# Recognition of the thioesterase THEM4 by a helical minibinder

On the acyl-coenzyme A thioesterase THEM4 from Bacteroidota, a group of strands, their adjoining loops and a helix form a surface of mixed character, where aromatic and aliphatic side chains lie beside polar and charged ones. A minibinder of 79 residues is modelled to cover it. All structures and binding outcomes described here are computed predictions, and none is an experimental measurement.

Target sequence: MFDEVLNVSGNERMKVINPYNKLDAHLCFGCSHKNPIGLNLSFELHDESIIAHWKPDERYQGFHQVLHGGIIATLLDEVAGWVVQVICKTSGVTSELSVKYHKPVYTNEKELRLEAKILQYRSKIVDIEAKLVNSEGVVCSTAVVSYYLFSEQIAKEKFYYPGSEAFLP

Starting binder sequence: RKYSKDELLKMLQDILREAESDLYSAILLDFEFFADGGSDDDEDIDEFFDLLRDQAADNDELLRRAEKLYRALKEYRNQ

Structure prediction before any mutation:
């Protein structure tokens, strides 16, 4: 079968594998399934975007019943960082995180949607736009996250980057 | 004339310190990799120096030193 014949809509969702979950010492606050106080995010690739779904609870409040702004920032940073690994196909380090808080996010929301995609490249830097959407479809927070990108060789040697193929089935 | 790896690193460190770079450690790691013969792609090195020139901003002296370092690195890698 030709790829054009199999690509029915171009909007298929793909589950993103977290290859770091096999490492005993992996306790990332954002995405490790082994971190008992972590956010336990999982990701999907859809078109040119990385998507995550997350259910808040009262343990993450700042003001009473309102999701802490720092947790919102962490969610946005994490989904943006997975754009680097899955789409930019390397490792990077955050150089800047700029968050705008448009609407409060309540800790009793059924589910939040995080979405991130490449905004632009600036030499060794990629700018990624990210958003947090509540269960009513309201964009509550947005971010631009900037990453310094390493070569894949450095990513593999210094940051345990497993290669881009490890992230997709 | 030719520079040693340590002299190249010193030149870079001085530029980054004077530019007050927020990316000091990442830039050093990347540069050391290039000096060790890493990356087969001159575009990666060119993008690195585009970033270094951005760190120098409008400082003509730092821009001149970044350009000197660019040439010195390319000569060093061809040894």
């Amino acid at each position: 079968m030709f790829d054009e014949v199999l690509n029915v809509s171009g909007n298929e969702r793909m589950k993103v594998i977290n290859p770091y979950n096999k490492l005993d010492a992996h306790l990332c606050f954002g995405c490790s399934h082994k971190n008992p106080i972590g956010l336990n995010l999982s990701f999907e690739l859809h078109d040119e975007s990385i998507i995550a779904h997350w259910k808040p609870d009262e343990r993450y409040q700042g003001f009473h019943q309102v999701l802490h702004g720092g947790i919102i920032a962490t969610l946005l940073d994490e989904v943006a960082g997975w754009v680097v690994q899955v789409i930019c196909k390397t490792s990077g380090v955050t150089s800047e995180l700029s968050v705008k808080y448009h609407k409060p996010v309540y800790t009793n929301e059924k589910e939040l949607r995080l979405e991130a995609k490449i905004l632009q490249y600036r030499s060794k830097i990629v700018d990624i736009e990210a958003k947090l959407v509540n269960s009513e479809g309201v964009v509550c927070s947005t971010a631009v996250v900037s990453y310094y990108l390493f070569s894949e060789q450095i990513a593999k040697e210094k940051f345990y980057y497993p290669g881009s193929e490890a992230f997709l089935p | 004339r030719k520079y040693s790896k340590d002299e190249l690193l010193k030149m870079l460190q001085d530029i980054l310190r004077e530019a007050e770079s927020d990316l000091y450690s990442a830039i050093l790691l990347d540069f050391e990799f290039f000096a060790d013969g890493g990356s087969d792609d001159d575009e990666d090195i060119d993008e690195f120096f585009d970033l270094l020139r951005d760190q120098a901003a409008d400082n003509d002296e730092l821009l001149r030193r970044a350009e000197k370092l660019y040439r010195a690195l390319k000569e060093y890698r061809n040894q």

In the starting complex, binder residues L23, A26, I27 and L51 gather around target Y148. Binder D30 hydrogen-bonds to that tyrosine and, like binder D44, forms a salt bridge with target K124. Binder L29 and F33 reach the target helix around I154.

Each mutant is compared with the parent sequence, meaning the best design up to that point. Substitutions are always in the binder, and every residue numbered above 79 belongs to the target.

## L51T

L51T is likely an improvement. The leucine, in binder helix 3, rests against target I125 and Y148. Threonine gives up I125 but stays on Y148, meets K124 and hydrogen-bonds to its backbone. Binder F33 also gains contact with target S151. A small hydroxyl-bearing side chain plausibly suits this spot because it can both touch the ring and pair with the loop backbone. L51T enters the parent sequence.

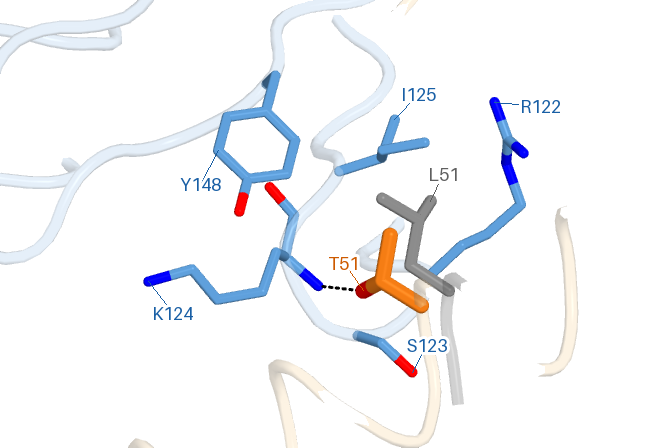
L51T beside target K124, I125 and Y148, with the old side chain in gray, the new one in orange and target residues in blue. Only one of the repeated predictions is pictured each time, with dashes for its possible hydrogen bonds; the text follows the consensus of the predictions, so the two can differ.

## D54E

Against the parent sequence, D54E is predicted to be about equivalent. The aspartate in binder helix 3 only grazes target S123, whereas the longer glutamate reaches a salt bridge with R122. Surface ion pairs often repay little more than the cost of shedding water and ordering flexible side chains, which may be the case here. D54 stays.

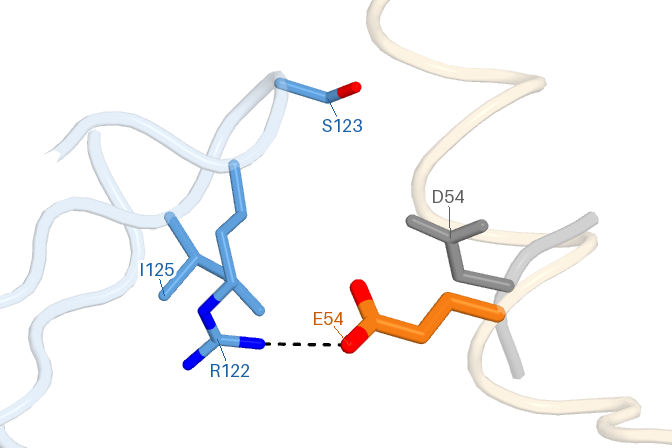
D54E with target R122, S123 and I125.

## D30P

D30P is expected to weaken the complex. The aspartate in binder helix 2 supplies a salt bridge to target K124 and a hydrogen bond to Y148, and proline replaces these with nonpolar contacts to V93, Y148 and F150.

The binder also shifts. Its D22 finds target R122 and its F34 finds I154, but L23 leaves Y148, and A26 moves from Y148 and F150 to S95. The lost polar bonds and proline's tendency to distort a helix could both contribute. The parent sequence keeps D30.

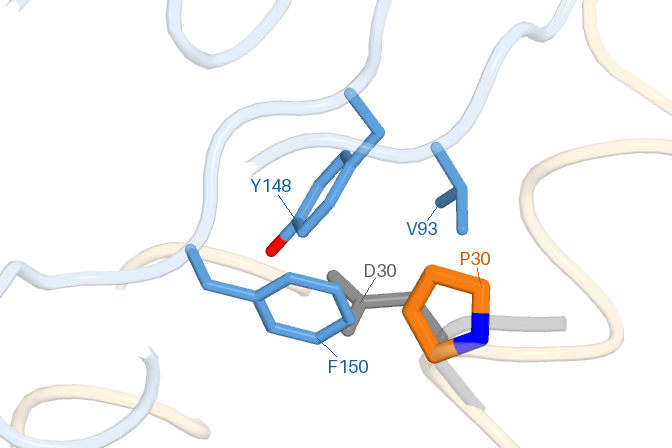
D30P near target V93, Y148 and F150, with the old binder laid onto the new pose.

## F33D+A56V+D58R

F33D+A56V+D58R is likely a large setback. Binder F33, in helix 2, lies against target S151, Q153 and I154. Aspartate keeps those neighbours and adds a hydrogen bond to S151, while binder E47 loses contact with K124. Positions 56, in helix 3, and 58, in a loop, have no lasting target contact before or after. Placing a charge beside nonpolar I154 is a reasonable suspect, although the other substitutions could act through the binder's fold. None is retained.

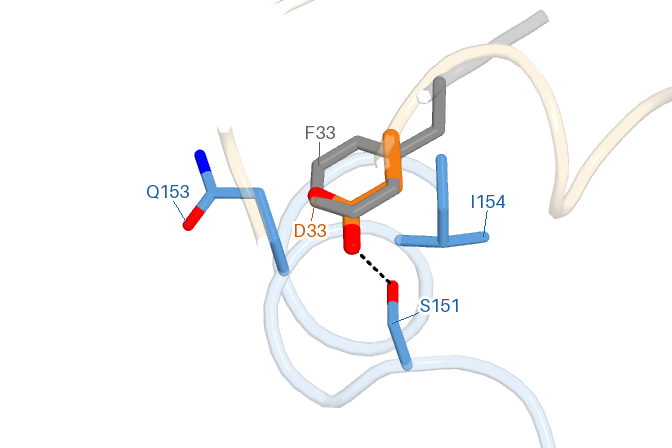
F33D with target S151, Q153 and I154.

## I27Y+F33I+F48D

Compared with the parent sequence, I27Y+F33I+F48D is predicted to be far worse. In the parent, binder I27 touches target Y148, F33 covers the I154 region, and F48 in helix 3 skims K124 and Y148. The mutant cannot be placed reliably on the target, so its contacts offer no explanation and no single substitution can be blamed. All three are dropped.

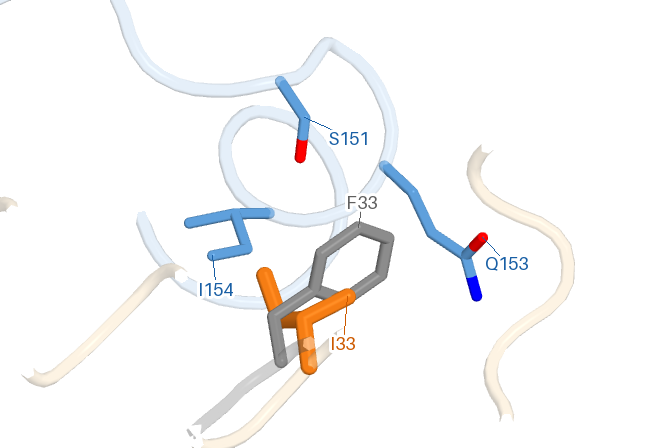
F33I near target S151, Q153 and I154, with the mutant laid onto the parent's pose.

## A26I

A26I is expected to strengthen the complex. Alanine in binder helix 2 already touches target Y148 and F150, and isoleucine keeps both while extending to V93 on a strand. The branched side chain probably fills this nonpolar patch more completely. Elsewhere, binder D54 gains a hydrogen bond to target S123, while binder L23, F33 and T51 lose side contacts with Y148, S151 and K124, respectively. A26I is carried forward with L51T.

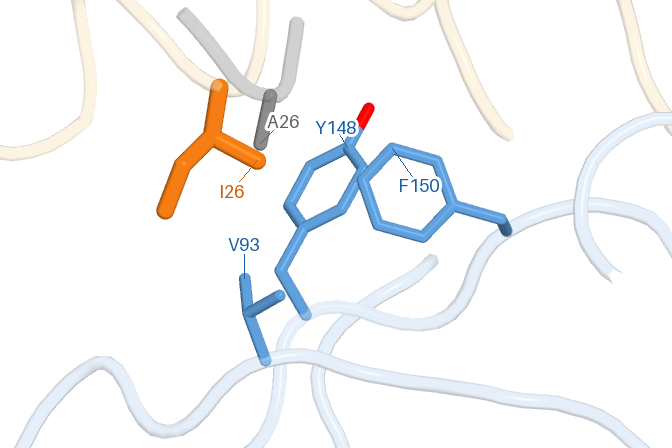
A26I with target V93, Y148 and F150.

## I26M+F33K+E47Q

I26M+F33K+E47Q is likely a setback. Methionine retains the partners of binder I26 and adds target S95. Lysine at 33 touches S151 and Q153 as well as I154, and glutamine at 47, in helix 3, stays against K124. Binder D30 gains hydrogen bonds to S151, while D54 loses its bond to S123.

The broader contacts do not account for the result. One possibility is that flexible chains cost more to immobilize than the isoleucine and phenylalanine they replace. The parent sequence is unchanged.

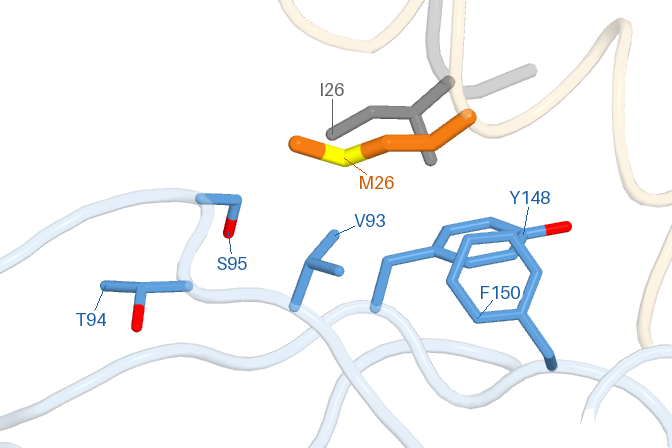
I26M with target V93, S95, Y148 and F150.

## F48T

Relative to the parent sequence, F48T is computed to be far worse. The phenylalanine only brushes target K124 and Y148, whereas threonine hydrogen-bonds to K124. Binder D44 gains a salt bridge to K124 and a hydrogen bond to S151, but D30 parts from F150 and D54 loses its bond to S123. These exchanges do not readily explain so large a decline. The ring may help support the binder's helices in this particular sequence. The substitution is set aside.

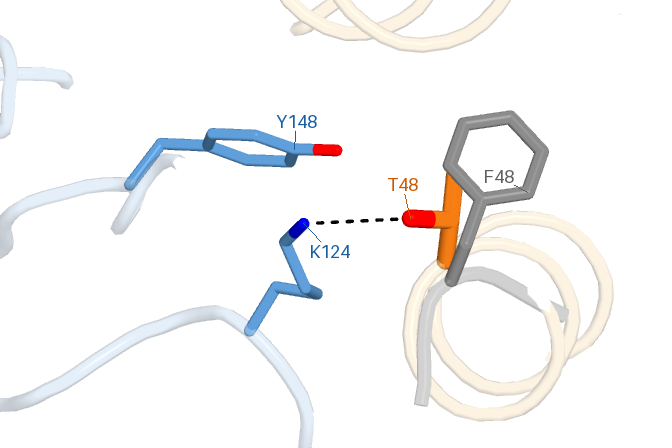
F48T with target K124 and Y148.

## F33L+S39G+D40V

F33L+S39G+D40V is expected to weaken the complex. Leucine keeps the contact of binder F33 with target I154 and adds Q153. In the following binder loop, position 39 remains at the fringe of Q153, and valine at 40 loses the aspartate's faint contact with it. Binder D30 gains hydrogen bonds to S151, and D54 again loses its bond to S123. A smaller side chain at 33 or a looser loop could be responsible, but the effects cannot be separated. The mutant is discarded.

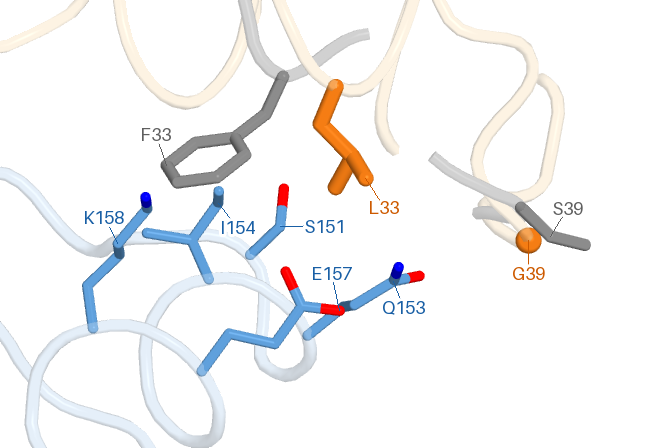
F33L and S39G with target S151, Q153, I154, E157 and K158.

## G38Y+E47A

G38Y+E47A is likely an improvement. Glycine in the binder loop scarcely reaches target Q153. Tyrosine lies along E157 and K158, hydrogen-bonds to K158 and makes a backbone hydrogen bond with Q153. Alanine at 47 still touches K124, as the glutamate does.

Binder F33 now also meets F150 and F159, and S39 meets I154, although I26 loses F150. Fuller coverage of the target helix is an attractive explanation, but neither substitution is tested alone. Both join the parent sequence.

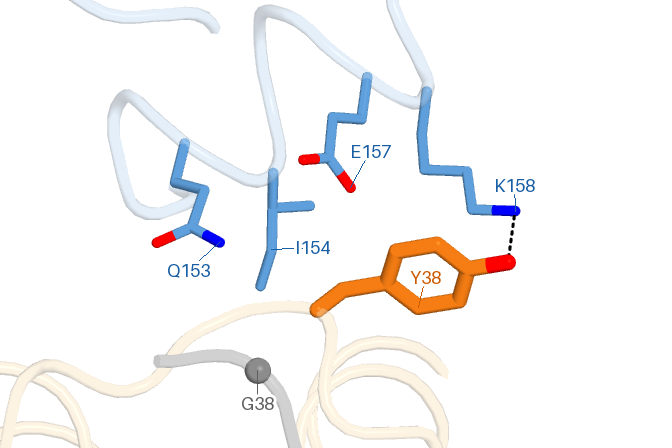
G38Y with target Q153, I154, E157 and K158.

## F33E+Y38F

Set against the parent sequence, F33E+Y38F is predicted to be far worse. Binder F33 nestles among target F150, I154, K158 and F159, and glutamate loses both aromatic partners. Phenylalanine at 38 preserves the tyrosine's packing and backbone bond but lacks the hydroxyl, and the hydrogen bond to K158 disappears. So do those from binder D44 to S151 and D54 to S123. The result echoes the mutant containing F33D and suggests that an acid suits this patch poorly, though the missing hydroxyl may share the cost. Neither substitution is kept.

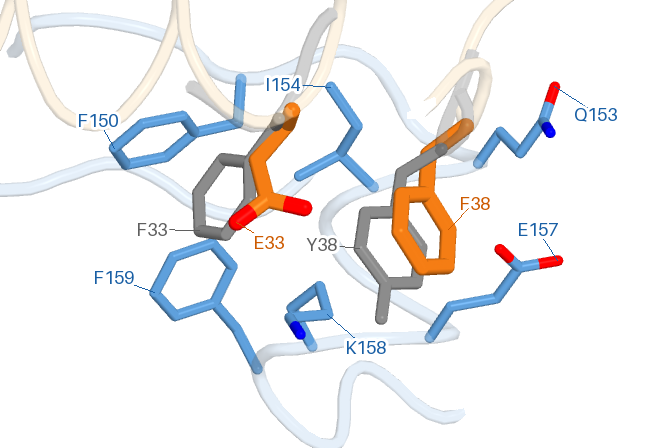
Y38F and F33E with target F150, Q153, I154, E157, K158 and F159.

## F34Q+F48T+Y70E

F34Q+F48T+Y70E is expected to strengthen the complex. Threonine at 48 again replaces marginal ring contacts with a hydrogen bond to target K124. Position 34, in helix 2, stays peripheral, with glutamine grazing I154 as well as K124, and position 70, in helix 4, stays off the interface. Binder D40 gains backbone and side-chain hydrogen bonds with Q153 as Y38 loses its backbone bond there.

F48T alone is predicted to be very unfavourable in an earlier parent, so its effect appears to depend on context. Its companions here, or the intervening G38Y+E47A, may make the difference. All three substitutions are carried forward.

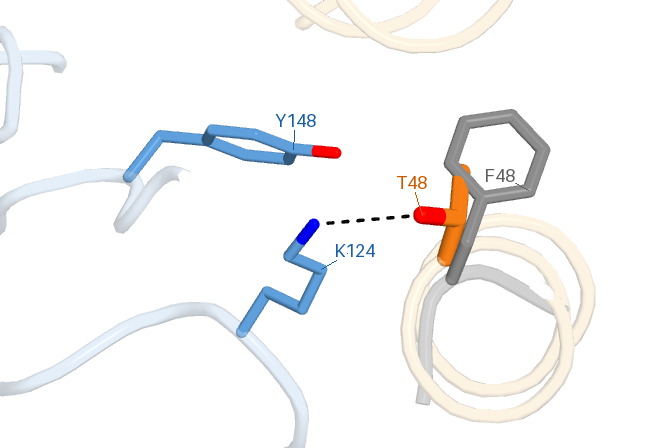
F48T beside target K124 and Y148.

## R71A

R71A is likely a wash. Neither arginine nor alanine at this position in binder helix 4 makes a persistent contact with the target, which is consistent with the neutral prediction. The parent sequence keeps R71.

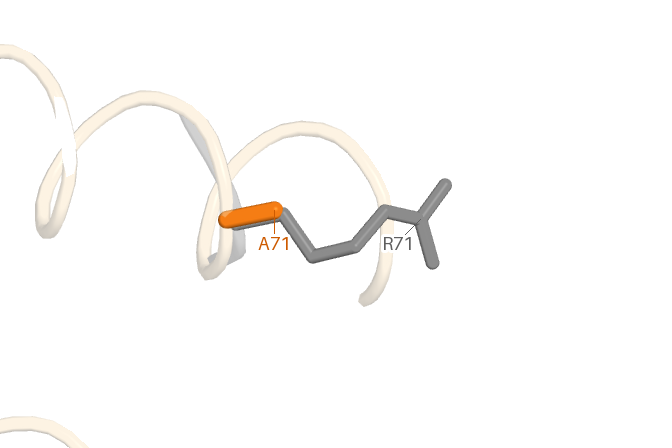
R71A, with no target residue close enough to be drawn.

## L29F+D54E

Next to the parent sequence, L29F+D54E is computed to be worse. Binder L29, in helix 2, lightly touches target F150 and F159, while phenylalanine holds no stable contact. Glutamate at 54 preserves the hydrogen bond to S123. Binder Y38 gains I154 and T51 gains packing against K124, but L23 loses I125 and F33 loses F150 and F159. Given the earlier neutrality of D54E, suspicion falls on the added bulk at 29. Neither substitution is adopted.

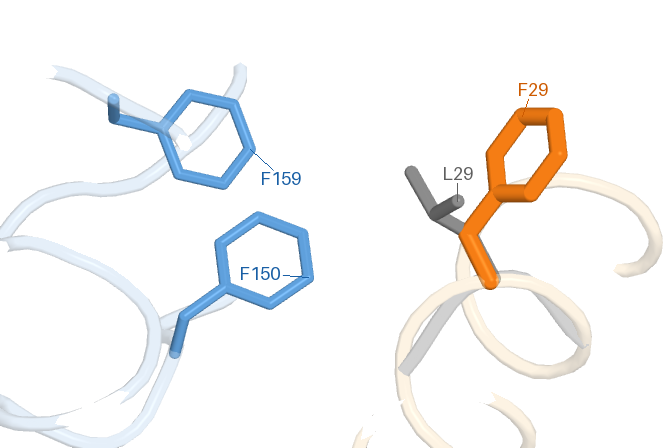
L29F with target F150 and F159.

## K10A+D54E

K10A+D54E is expected to leave the strength of the complex essentially unchanged. Position 10, in binder helix 1, does not engage the target with either side chain, and both acids at 54 hydrogen-bond to target S123. The length of the acid seems to matter little. The parent sequence stands.

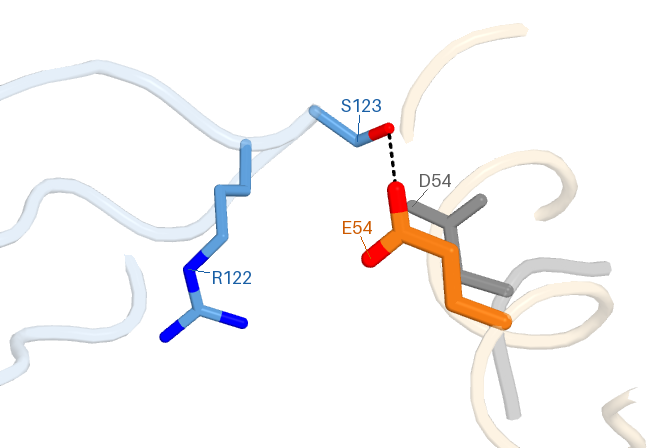
D54E with target R122 and S123.

## L28A+G37N+N59S

L28A+G37N+N59S is likely a setback. Binder position 28, in helix 2, and loop positions 37 and 59 make no sustained target contact in either sequence. Nevertheless, hydrogen bonds from binder D40 to Q153 and D44 to S151 are lost, while Y38 regains its backbone bond with Q153. The effect is presumably indirect, perhaps through internal packing at 28 or a loop shape that favours glycine at 37. The mutant is not taken further.

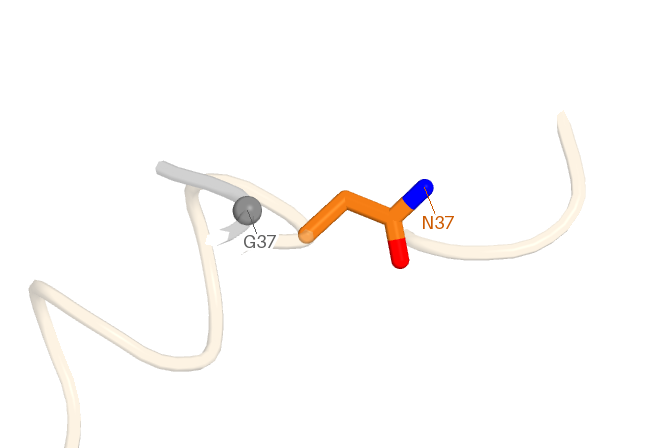
G37N, with no target residue near enough to be shown.

## L29F

On its own, L29F is predicted to be worse than the parent sequence. This time the new ring settles against target F150 and F159, which leucine only grazes. Binder F33, however, again loses those same partners, and S39 loses I154. A backbone bond from Y38 to Q153 and packing of T51 against K124 apparently do not compensate. Both mutants containing L29F thus suggest that a ring at 29 displaces F33 from a more productive position. Leucine stays.

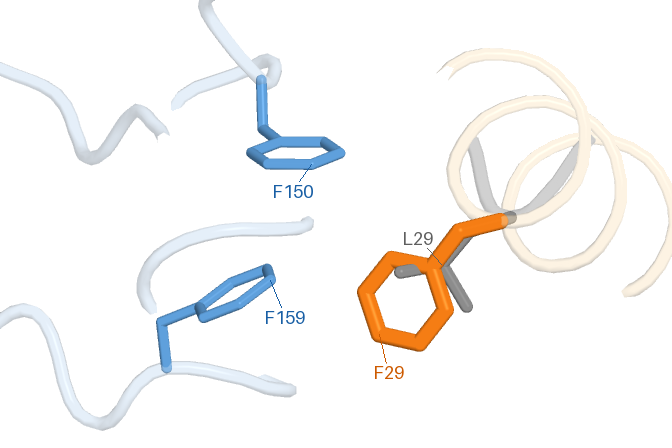
L29F beside target F150 and F159.

## The resulting design

The best design is A26I+F34Q+G38Y+E47A+F48T+L51T+Y70E. It is predicted to be far better than the starting binder, and its interface is modelled with confidence.

Final binder sequence: RKYSKDELLKMLQDILREAESDLYSIILLDFEFQADGYSDDDEDIDATFDTLRDQAADNDELLRRAEKLERALKEYRNQ

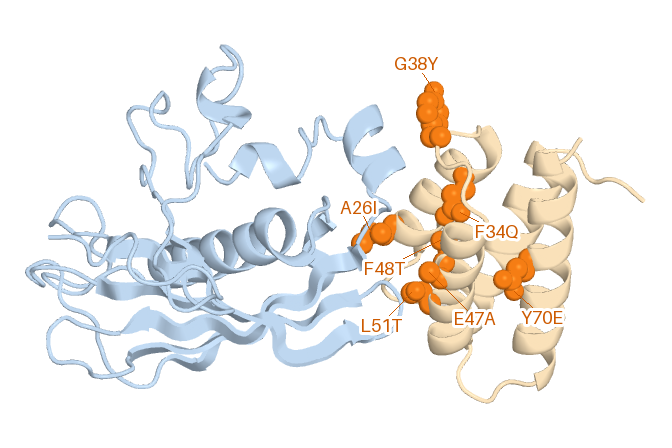
The whole final complex, with the target in pale blue, the binder in pale orange and side chains that differ from the start as orange spheres.

## What THEM4 asks of a binder

Over target V93 and Y148, the predictions favour aliphatic side chains, with isoleucine at binder position 26 beside the original I27. At the target helix they favour phenylalanine at 33, seated among F150, I154, K158 and F159. Tyrosine at 38, which arrives together with alanine at 47, extends the coverage along E157 and K158.

Around target K124, the preference is for short polar groups: aspartate at binder position 30 linking K124 and Y148, and threonine at 51 bonding to the backbone. Binder D40 and D44 add polar contacts in the final model, and either acid serves at 54. Threonine at 48 is favoured only in the company of other substitutions.

The predictions disfavour proline at 30, phenylalanine at 29 and every tested combination that replaces F33, including large losses for both that put an acid there. Even positions outside the interface call for care, and a new contact is best judged together with the contacts it displaces.